Biochemist: Our starting design is a nanobody against a GrpB family protein.

The target: MPTFEEITRHTEPDPDGNPWVQGPPPSAVVELVPYNPQWPQRYRDLVEAVREALGTAVLATQHVGSTSVPGLAAKDVIDIDLTVADPRDEAAYVPALERLGYVLVIREPWWHEHRCLRLEDPAANLHVFGPDCPEIIRHRMFRDWLRDNPDDRALYERGKRAAIPGGGTMMAYNLRKQDVIREIYERMFRAAGML

The nanobody: QVQLQESGGGLVQPGGSLRLSCAASGFTLRSADMSWVRQAPGEGREWVSGIEGGTGSADYADSVKGRFTIARDNVKNTLYLLMDSLKSDDTAVYYCAKITISSFSPEGLVHVSWGQGTQVTVSS

The predicted pose of the binder on its target:
């Protein structure tokens, strides 16, 4: 089990690392759509295919990100956490996922040995972590907090919408919403007694 | 080890011009997503301008568009902010920032390496 300090730390990546396996994606316009009630079923269908392809290599899955929060506008992309025994052992999961249409796009050995595989249709990000990763706990807590806290859900949506104007890249968009995200994390961690 | 050192700030009259510099070490500036961010006394941080590492595409906050220009010198590994037509509202500490999307959380957290900042004061 990770410590409270490990869960609450905003972990820094290796500044020398390049995470992009396929090169950085082209810049794209950020579009938020209203919550789609079919997103939970799409998640379940995606996980069913992953479990069939990987068998006992799947230790756990969870639906995360904005599409996992009813009533929250989001990009139309399903975020999934996949727990495997060892993310470094790419041979155990990458070839089977590639047969489903996933492409390995992120490799971050310096940050929880994280990998991310992208599916384009239906659009999904599959985040691969090991069993005791603090990030899986953080993702679940953030999801559950937004599900249970309408004021912070509304704050997060306003922060995302406010970050869209002013132009720029996905980087500029993400930088503009950081204060809102970090405020919600702090409130969440304090409510859990971890700070 | 990423290091960012800003310089070129100072006192200037309204309508004046300044050029800020950000000397970068520990990484190649040409491939990095970089921004200028400012903070006025008692206020939060305000993104001013950014340049995308891959494309070199520049963008600006509405409050500075047409007055500020972001540029880089890949030989000197130095980022610039050319500021023209300065107003009292531009008074702030200006920070150079390297932005990395390497914490790939679903909510979009990013890592930012900050410089120490340089003071710009526009006084009438």
């Amino acid at each position: 089990m990770p410590t409270f300090e490990e869960i609450t730390r905003h972990t820094e990546p290796d500044p020398d690392g390049n995470p992009w396996v396929q090169g950085p994606p082209p810049s794209a316009v950020v579009e938020l759509v209203p919550y789609n009630p079919q997103w939970p079923q799409r998640y379940r269908d995606l996980v069913e295919a992953v479990r069939e392809a990987l068998g006992t290599a799947v230790l756990a899955t969870q639906h995360v990100g904005s599409t996992s929060v009813p009533g929250l506008a989001a990009k139309d992309v399903i975020d999934i956490d996949l727990t495997v025994a060892d993310p470094r052992d790419e041979a155990a999961y990458v070839p089977a996922l590639e047969r489903l249409g996933y492409v390995l796009v992120i490799r971050e050995p310096w940050w929880h040995e994280h990998r991310c595989l992208r599916l384009e249709d239906p659009a999904a990000n599959l985040h691969v972590f090991g069993p005791d990763c603090p990030e899986i706990i953080r993702h679940r807590m953030f999801r559950d907090w937004l599900r249970d806290n309408p004021d912070d859900r509304a704050l997060y949506e306003r922060g995302k919408r406010a970050a869209i104007p002013g132009g720029g890249t996905m980087m500029a968009y993400n930088l503009r919403k950081q204060d809102v995200i970090r405020e919600i994390y702090e409130r969440m961690f304090r409510a859990a007694g971890m700070l | 080890q990423v290091q960012l050192q800003e310089s070129g700030g100072g006192l200037v009259q309204p309508g004046g011009s300044l050029r800020l510099s950000c000397a970068a070490s520990g990484f190649t500036l040409r491939s990095a997503d970089m921004s200028w961010v400012r903070q006025a006394p008692g206020e939060g941080r305000e993104w001013v301008s950014g340049i995308e590492g891959g494309t070199g595409s520049a963008d600006y906050a509405d409050s500075v568009k047409g007055r500020f220009t972001i540029a880089r010198d890949n030989v000197k590994n130095t980022l610039y902010l050319l500021m023209d037509s300065l107003k009292s509202d531009d008074t702030a500490v200006y920070y150079c920032a390297k932005i990395t999307i390497s914490s790939f959380s679903p909510e979009g957290l990013v890592h930012v390496s900050w410089g120490q900042g340089t003071q710009v004061t526009v006084s009438s």

How does it sit?

Structural biologist: The structures and binding effects are all computed, not measured. Numbering runs sequentially along each chain, without an antibody scheme. CDR3 makes most of the contacts: its Pro106 rests against target Val64, Asp79 and His139, while Glu107 through Val110 meet the target helix spanning Lys177 to Tyr185. CDR2 reaches target loops at Ser27 and Gly168.

Biochemist: The first trial is S103F, at a CDR3 serine that touches target Trp111. Would predicted binding be worse or better?

Structural biologist: Better in the model, so this becomes the working design. Phe103 has no stable partner on the target, so the contacts don't explain the gain.

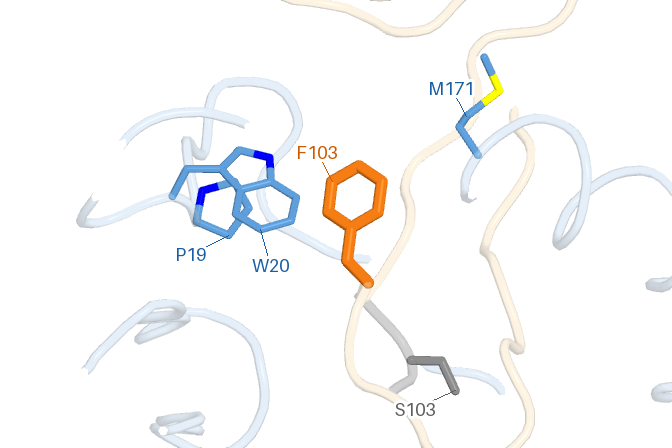
S103F near target Pro19, Trp20 and Met171 (blue), with the old binder overlaid on the new pose, the old side chain gray and the new orange. The close-ups each come from a single predicted structure, whose polar contacts are dashed; the description keeps to bonds found in a majority of the models.

Biochemist: Binder Glu52 grazes target Ser27, Pro106 touches Val64 and His139, and Glu107 hydrogen-bonds to Tyr185. Which way does binding move with E52N/P106H/E107L?

Structural biologist: Sharply downward in the prediction, with no reliable pose. Crowding at 106 or a lost hydrogen bond at 107 could be responsible, but the mutations can't be separated.

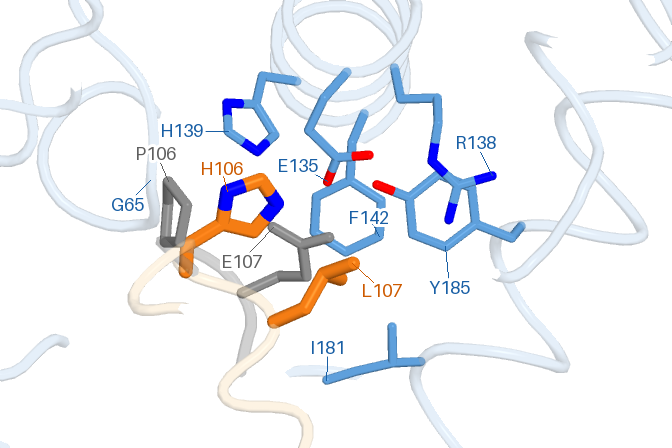
E107L and P106H near target His139, Phe142 and Tyr185.

Biochemist: In CDR3, Ser102 brushes target Glu108 and Trp111, and Leu109 lies against Ile181 and Arg182. Would binding suffer with S102N/L109M?

Structural biologist: Yes, it is predicted to, and the binder's placement becomes uncertain. Branched leucine may fit the helix better than flexible methionine, though Asn102 could also contribute.

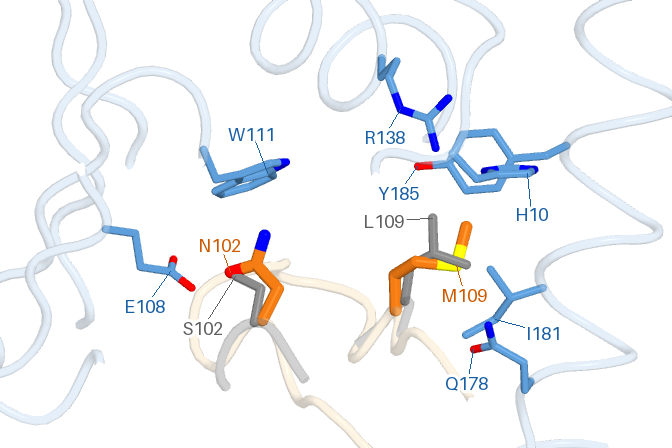
L109M and S102N near target Glu108, Trp111 and Ile181.

Biochemist: Lys98, at the base of CDR3, hydrogen-bonds to the backbone of target Pro15. Would K98F make binding worse or better?

Structural biologist: Worse, as modelled. There is no dependable pose, but phenylalanine's side chain cannot donate that hydrogen bond, a plausible cause.

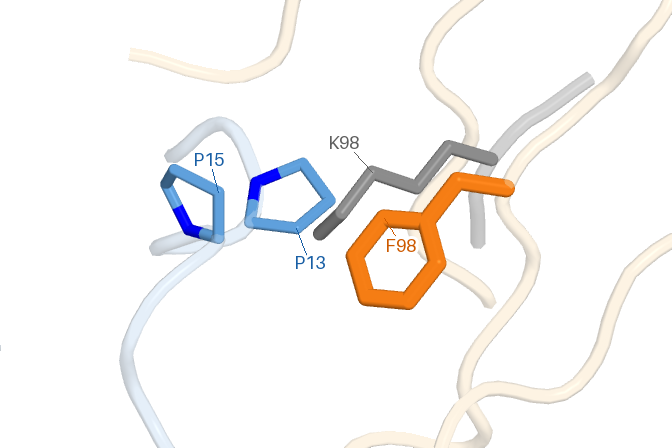
K98F beside target Pro13 and Pro15.

Biochemist: Binder Phe104 contacts target Trp20, Ile106 and Cys116. Binder Val110 leans on Gln178, its backbone hydrogen-bonding to Gln178 and Arg182. What direction does F104Q/V110N take?

Structural biologist: Downward: predicted binding deteriorates, and the new contacts are unresolved. Both mutations make hydrophobic side chains polar, which may weaken packing.

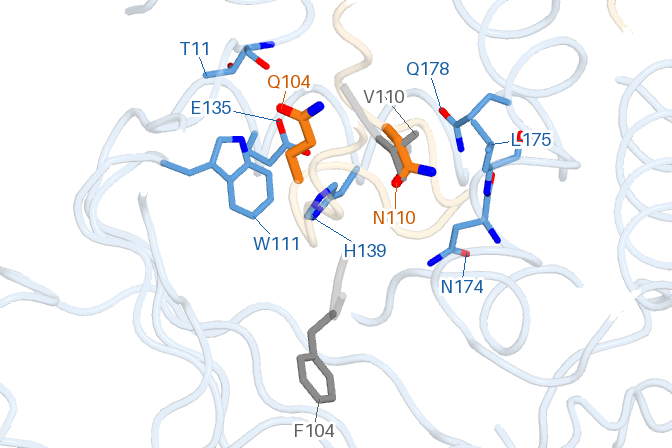
F104Q/V110N overlaid on the earlier pose, near target Trp111, His139 and Gln178.

Biochemist: Would binding suffer if that valine beside target Gln178 grew larger, with V110F?

Structural biologist: Yes, computed binding falls, and no clear pose emerges. The ring may be too bulky for the backbone to stay against the helix.

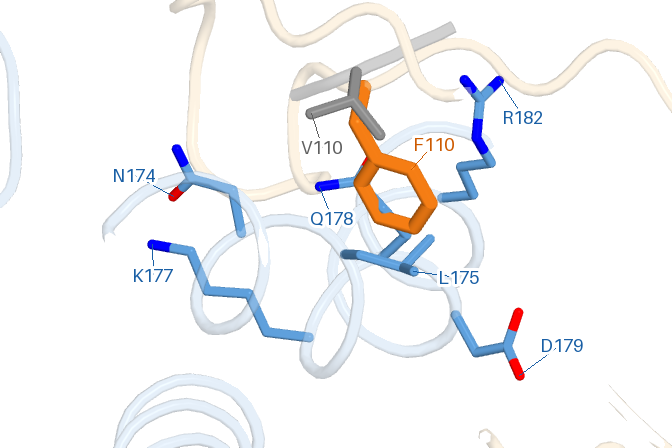
V110F overlaid on the earlier pose, near target Asn174, Gln178 and Arg182.

Biochemist: And V110N alone, at the same contact: worse or better?

Structural biologist: Far worse by prediction, again without a trustworthy pose. Asparagine is close to valine in size, so together with V110F this suggests a preference for something both compact and nonpolar. Why the drop is milder alongside F104Q is unclear.

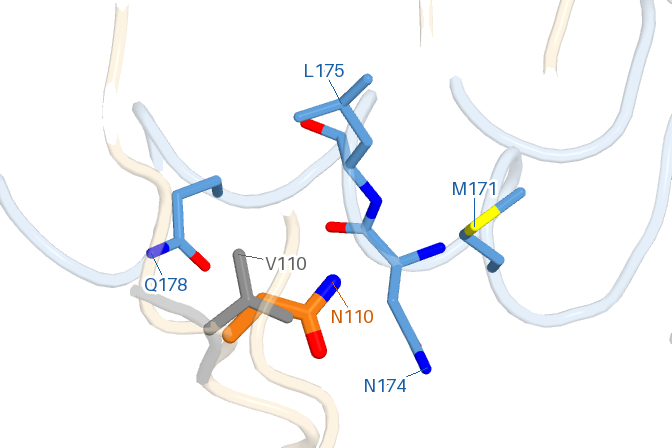
V110N near target Asn174, Leu175 and Gln178.

Biochemist: Gly54 in CDR2 and Phe103 in CDR3 have no consistent contacts, while binder Thr100 touches target Pro13. Which way does G54R/T100S/F103P go?

Structural biologist: Strongly upward in predicted binding, making it the working design. Arg54 meets target Pro24, Ser100 keeps Pro13, and Pro103 meets Thr11 and Trp111. Binder Glu107 also loses its proximity to the like-charged target Glu135. Proline may stiffen CDR3 in a useful shape, but no single mutation can take the credit.

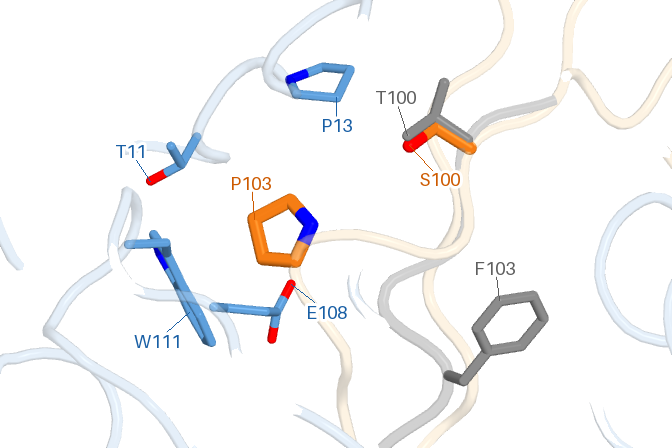
F103P and T100S near target Thr11, Pro13 and Trp111, with the old binder overlaid on the new pose.

Biochemist: Phe27 in CDR1 only skims target Pro15 and Asp16. Would F27R hurt binding?

Structural biologist: Yes, it is expected to, even though Arg27 forms a salt bridge with target Asp16 and a hydrogen bond to Asp14's backbone. Elsewhere, binder Trp47, Asp59 and Asp62 lose contacts with target Leu175, Thr169 and Gly166, which may outweigh those gains.

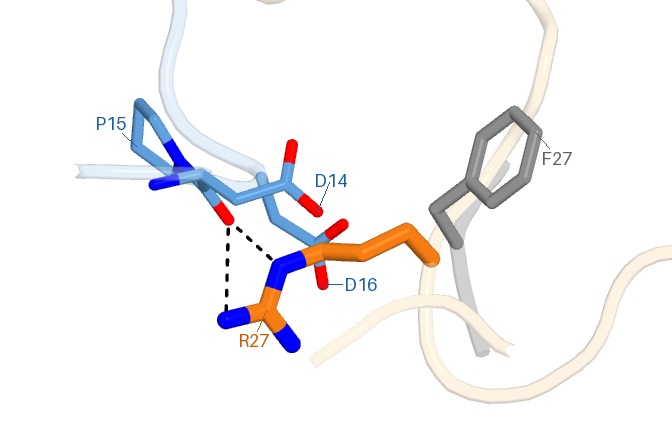
F27R beside target Asp14, Pro15 and Asp16.

Biochemist: In CDR3, Ile99 sits on target Met171 and Leu175, Pro106 on Val64 and His139, and Leu109 on Ile181. Is I99W/P106Y/L109T worse or better?

Structural biologist: Far worse in the model, which cannot place the binder reliably. The aromatics may overfill their sites while threonine offers less hydrophobic surface, though each one's share is unknown.

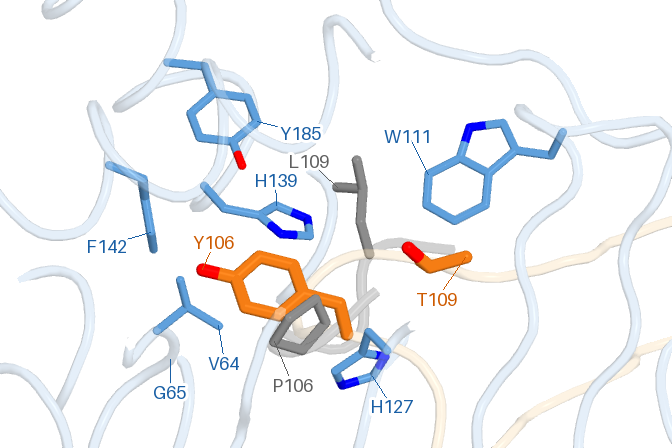
P106Y and L109T near target Val64, His139 and Tyr185.

Biochemist: Binder Glu52 now hydrogen-bonds to target Ser27. Binder Phe104 lies against Ile106, His114, Cys116 and His127, its backbone bonding to Glu108. Where does E52Q/F104G send binding?

Structural biologist: Upward in the prediction, and this becomes the working design. Gln52 lightly contacts target Pro25, Ser27 and Met171, Gly104's backbone hydrogen-bonds to His139, and binder Arg54 gains a bond to Asn18. Glycine may let the loop settle differently, though Gln52 could also account for the gain.

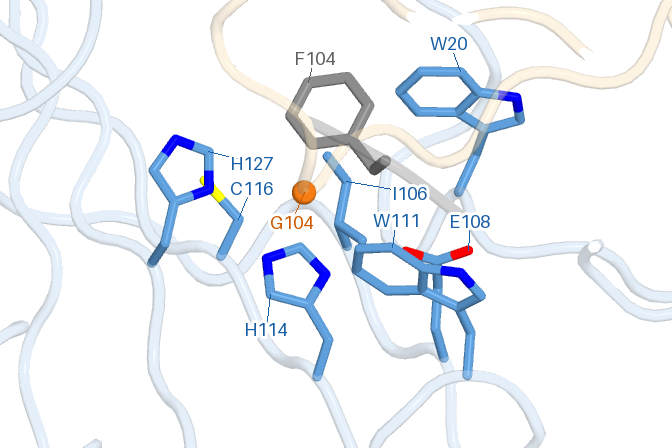
F104G near target Ile106, His114, Cys116 and His127.

Biochemist: Binder Phe27 still skims target Pro15 and Asp16, Glu107 touches Ile181 and hydrogen-bonds to Tyr185, and Val110 rests on Asn174 and Gln178. Would binding suffer with F27H/E107V/V110H?

Structural biologist: Yes, predicted binding drops steeply. His27 touches target Pro15, His110 hydrogen-bonds to Asn174, and Val107 lies against Phe142 and Tyr185 but loses the bonds to Lys177 and Tyr185. That loss may matter, as may a larger, polar residue at 110, but neither is isolated here.

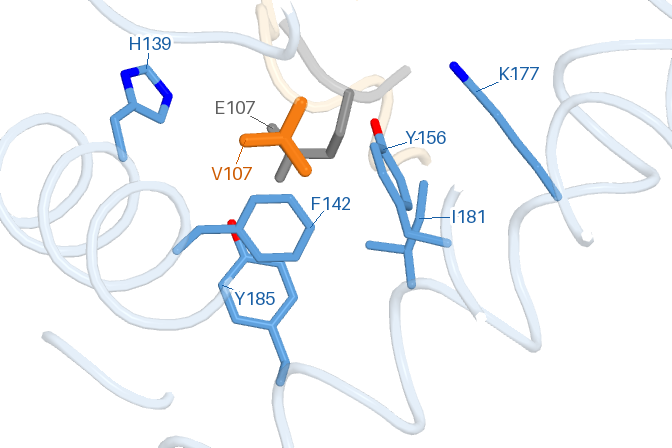
E107V near target Phe142, Tyr156, Lys177 and Tyr185.

Biochemist: Arg54 in CDR2 hydrogen-bonds to target Asn18 and the backbone of Gly17. Would R54N make binding worse or better?

Structural biologist: Neither: it is predicted to stay about the same, and the working design keeps arginine. Asn54 merely grazes target Asn18 and Pro24, so arginine's bonds seem to add little.

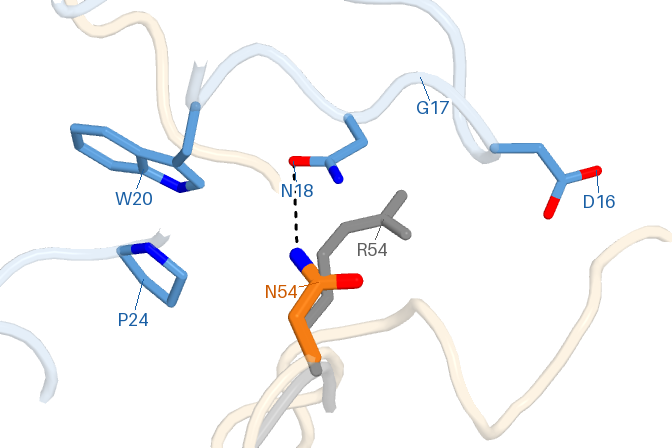
R54N near target Gly17, Asn18 and Pro24.

Biochemist: R54G/I101Y/E107F changes that same arginine, binder Ile101 on target Asn174, and the glutamate bonded to target Tyr185. In which direction does binding move?

Structural biologist: Downward, as computed. Gly54 has no lasting contact, and Tyr101 only brushes target Pro13, Glu108 and Asn174. Phe107 lies against target Gly65, Phe142, Arg143, Leu146 and Tyr156 instead of Ile181 and Tyr185. Leaving that helix may be costly, though the other mutations could share the blame.

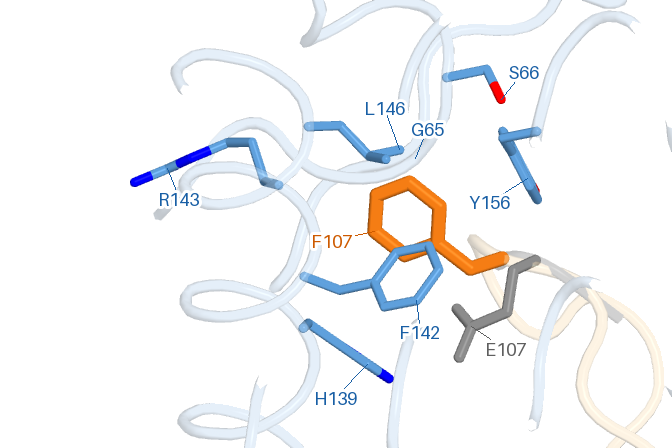
E107F near target Phe142, Arg143, Leu146 and Tyr156.

Biochemist: Binder Ser102 touches target Trp111, and Glu107 holds Lys177, Ile181 and Tyr185. Would S102N/E107W weaken binding?

Structural biologist: Yes, according to the prediction. Asn102 keeps the Trp111 contact. Trp107 packs broadly against the target, including Val64, Phe142 and Leu146, and hydrogen-bonds to His139's backbone, but it too gives up Lys177 and Tyr185. The added packing apparently doesn't replace those bonds, although Asn102 may play a part.

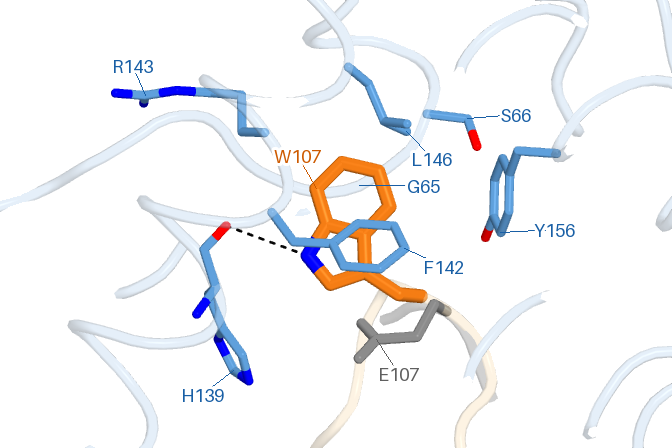
E107W near target His139, Phe142, Leu146 and Tyr156.

Biochemist: Which design comes out best overall?

Structural biologist: The working design carrying E52Q/G54R/T100S/S103P/F104G, which is predicted to bind far better than the start, with a confidently modelled interface.

Its sequence: QVQLQESGGGLVQPGGSLRLSCAASGFTLRSADMSWVRQAPGEGREWVSGIQGRTGSADYADSVKGRFTIARDNVKNTLYLLMDSLKSDDTAVYYCAKISISPGSPEGLVHVSWGQGTQVTVSS

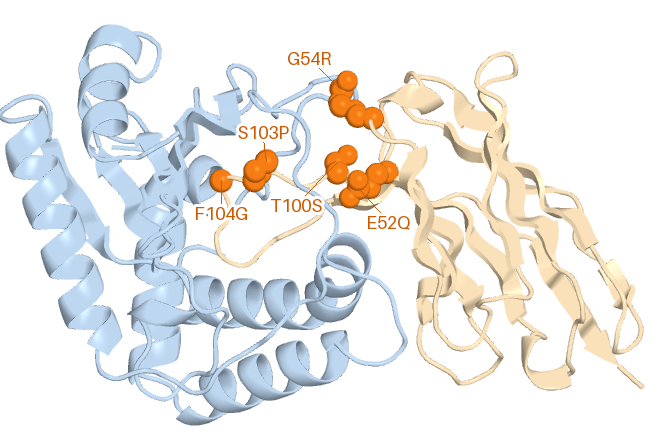
The final complex, with the target pale blue, the binder pale orange and the side chains that differ from the start as orange spheres.

Biochemist: So what does this target want from a binder?

Structural biologist: The predictions favor a CDR3 that holds the target's helical stretch from Met171 to Tyr185. That means aliphatic side chains at binder 99 and 109, glutamate at 107 to bond with target Tyr185, and compact, nonpolar valine at 110. They also favor proline at 106 against target Val64 and His139, and lysine at 98 beside target Pro15. Binder Pro103 and Gly104 appear to suit the loop, though each arrives with other mutations, and position 54 accepts arginine or asparagine.

They disfavor bulky or polar residues at binder 110, phenylalanine at 98 and arginine at 27. Every variant replacing Pro106, Glu107 or Leu109 also fares worse, always in combination with other mutations. A new salt bridge or broader packing is not favored when established contacts are lost along the way.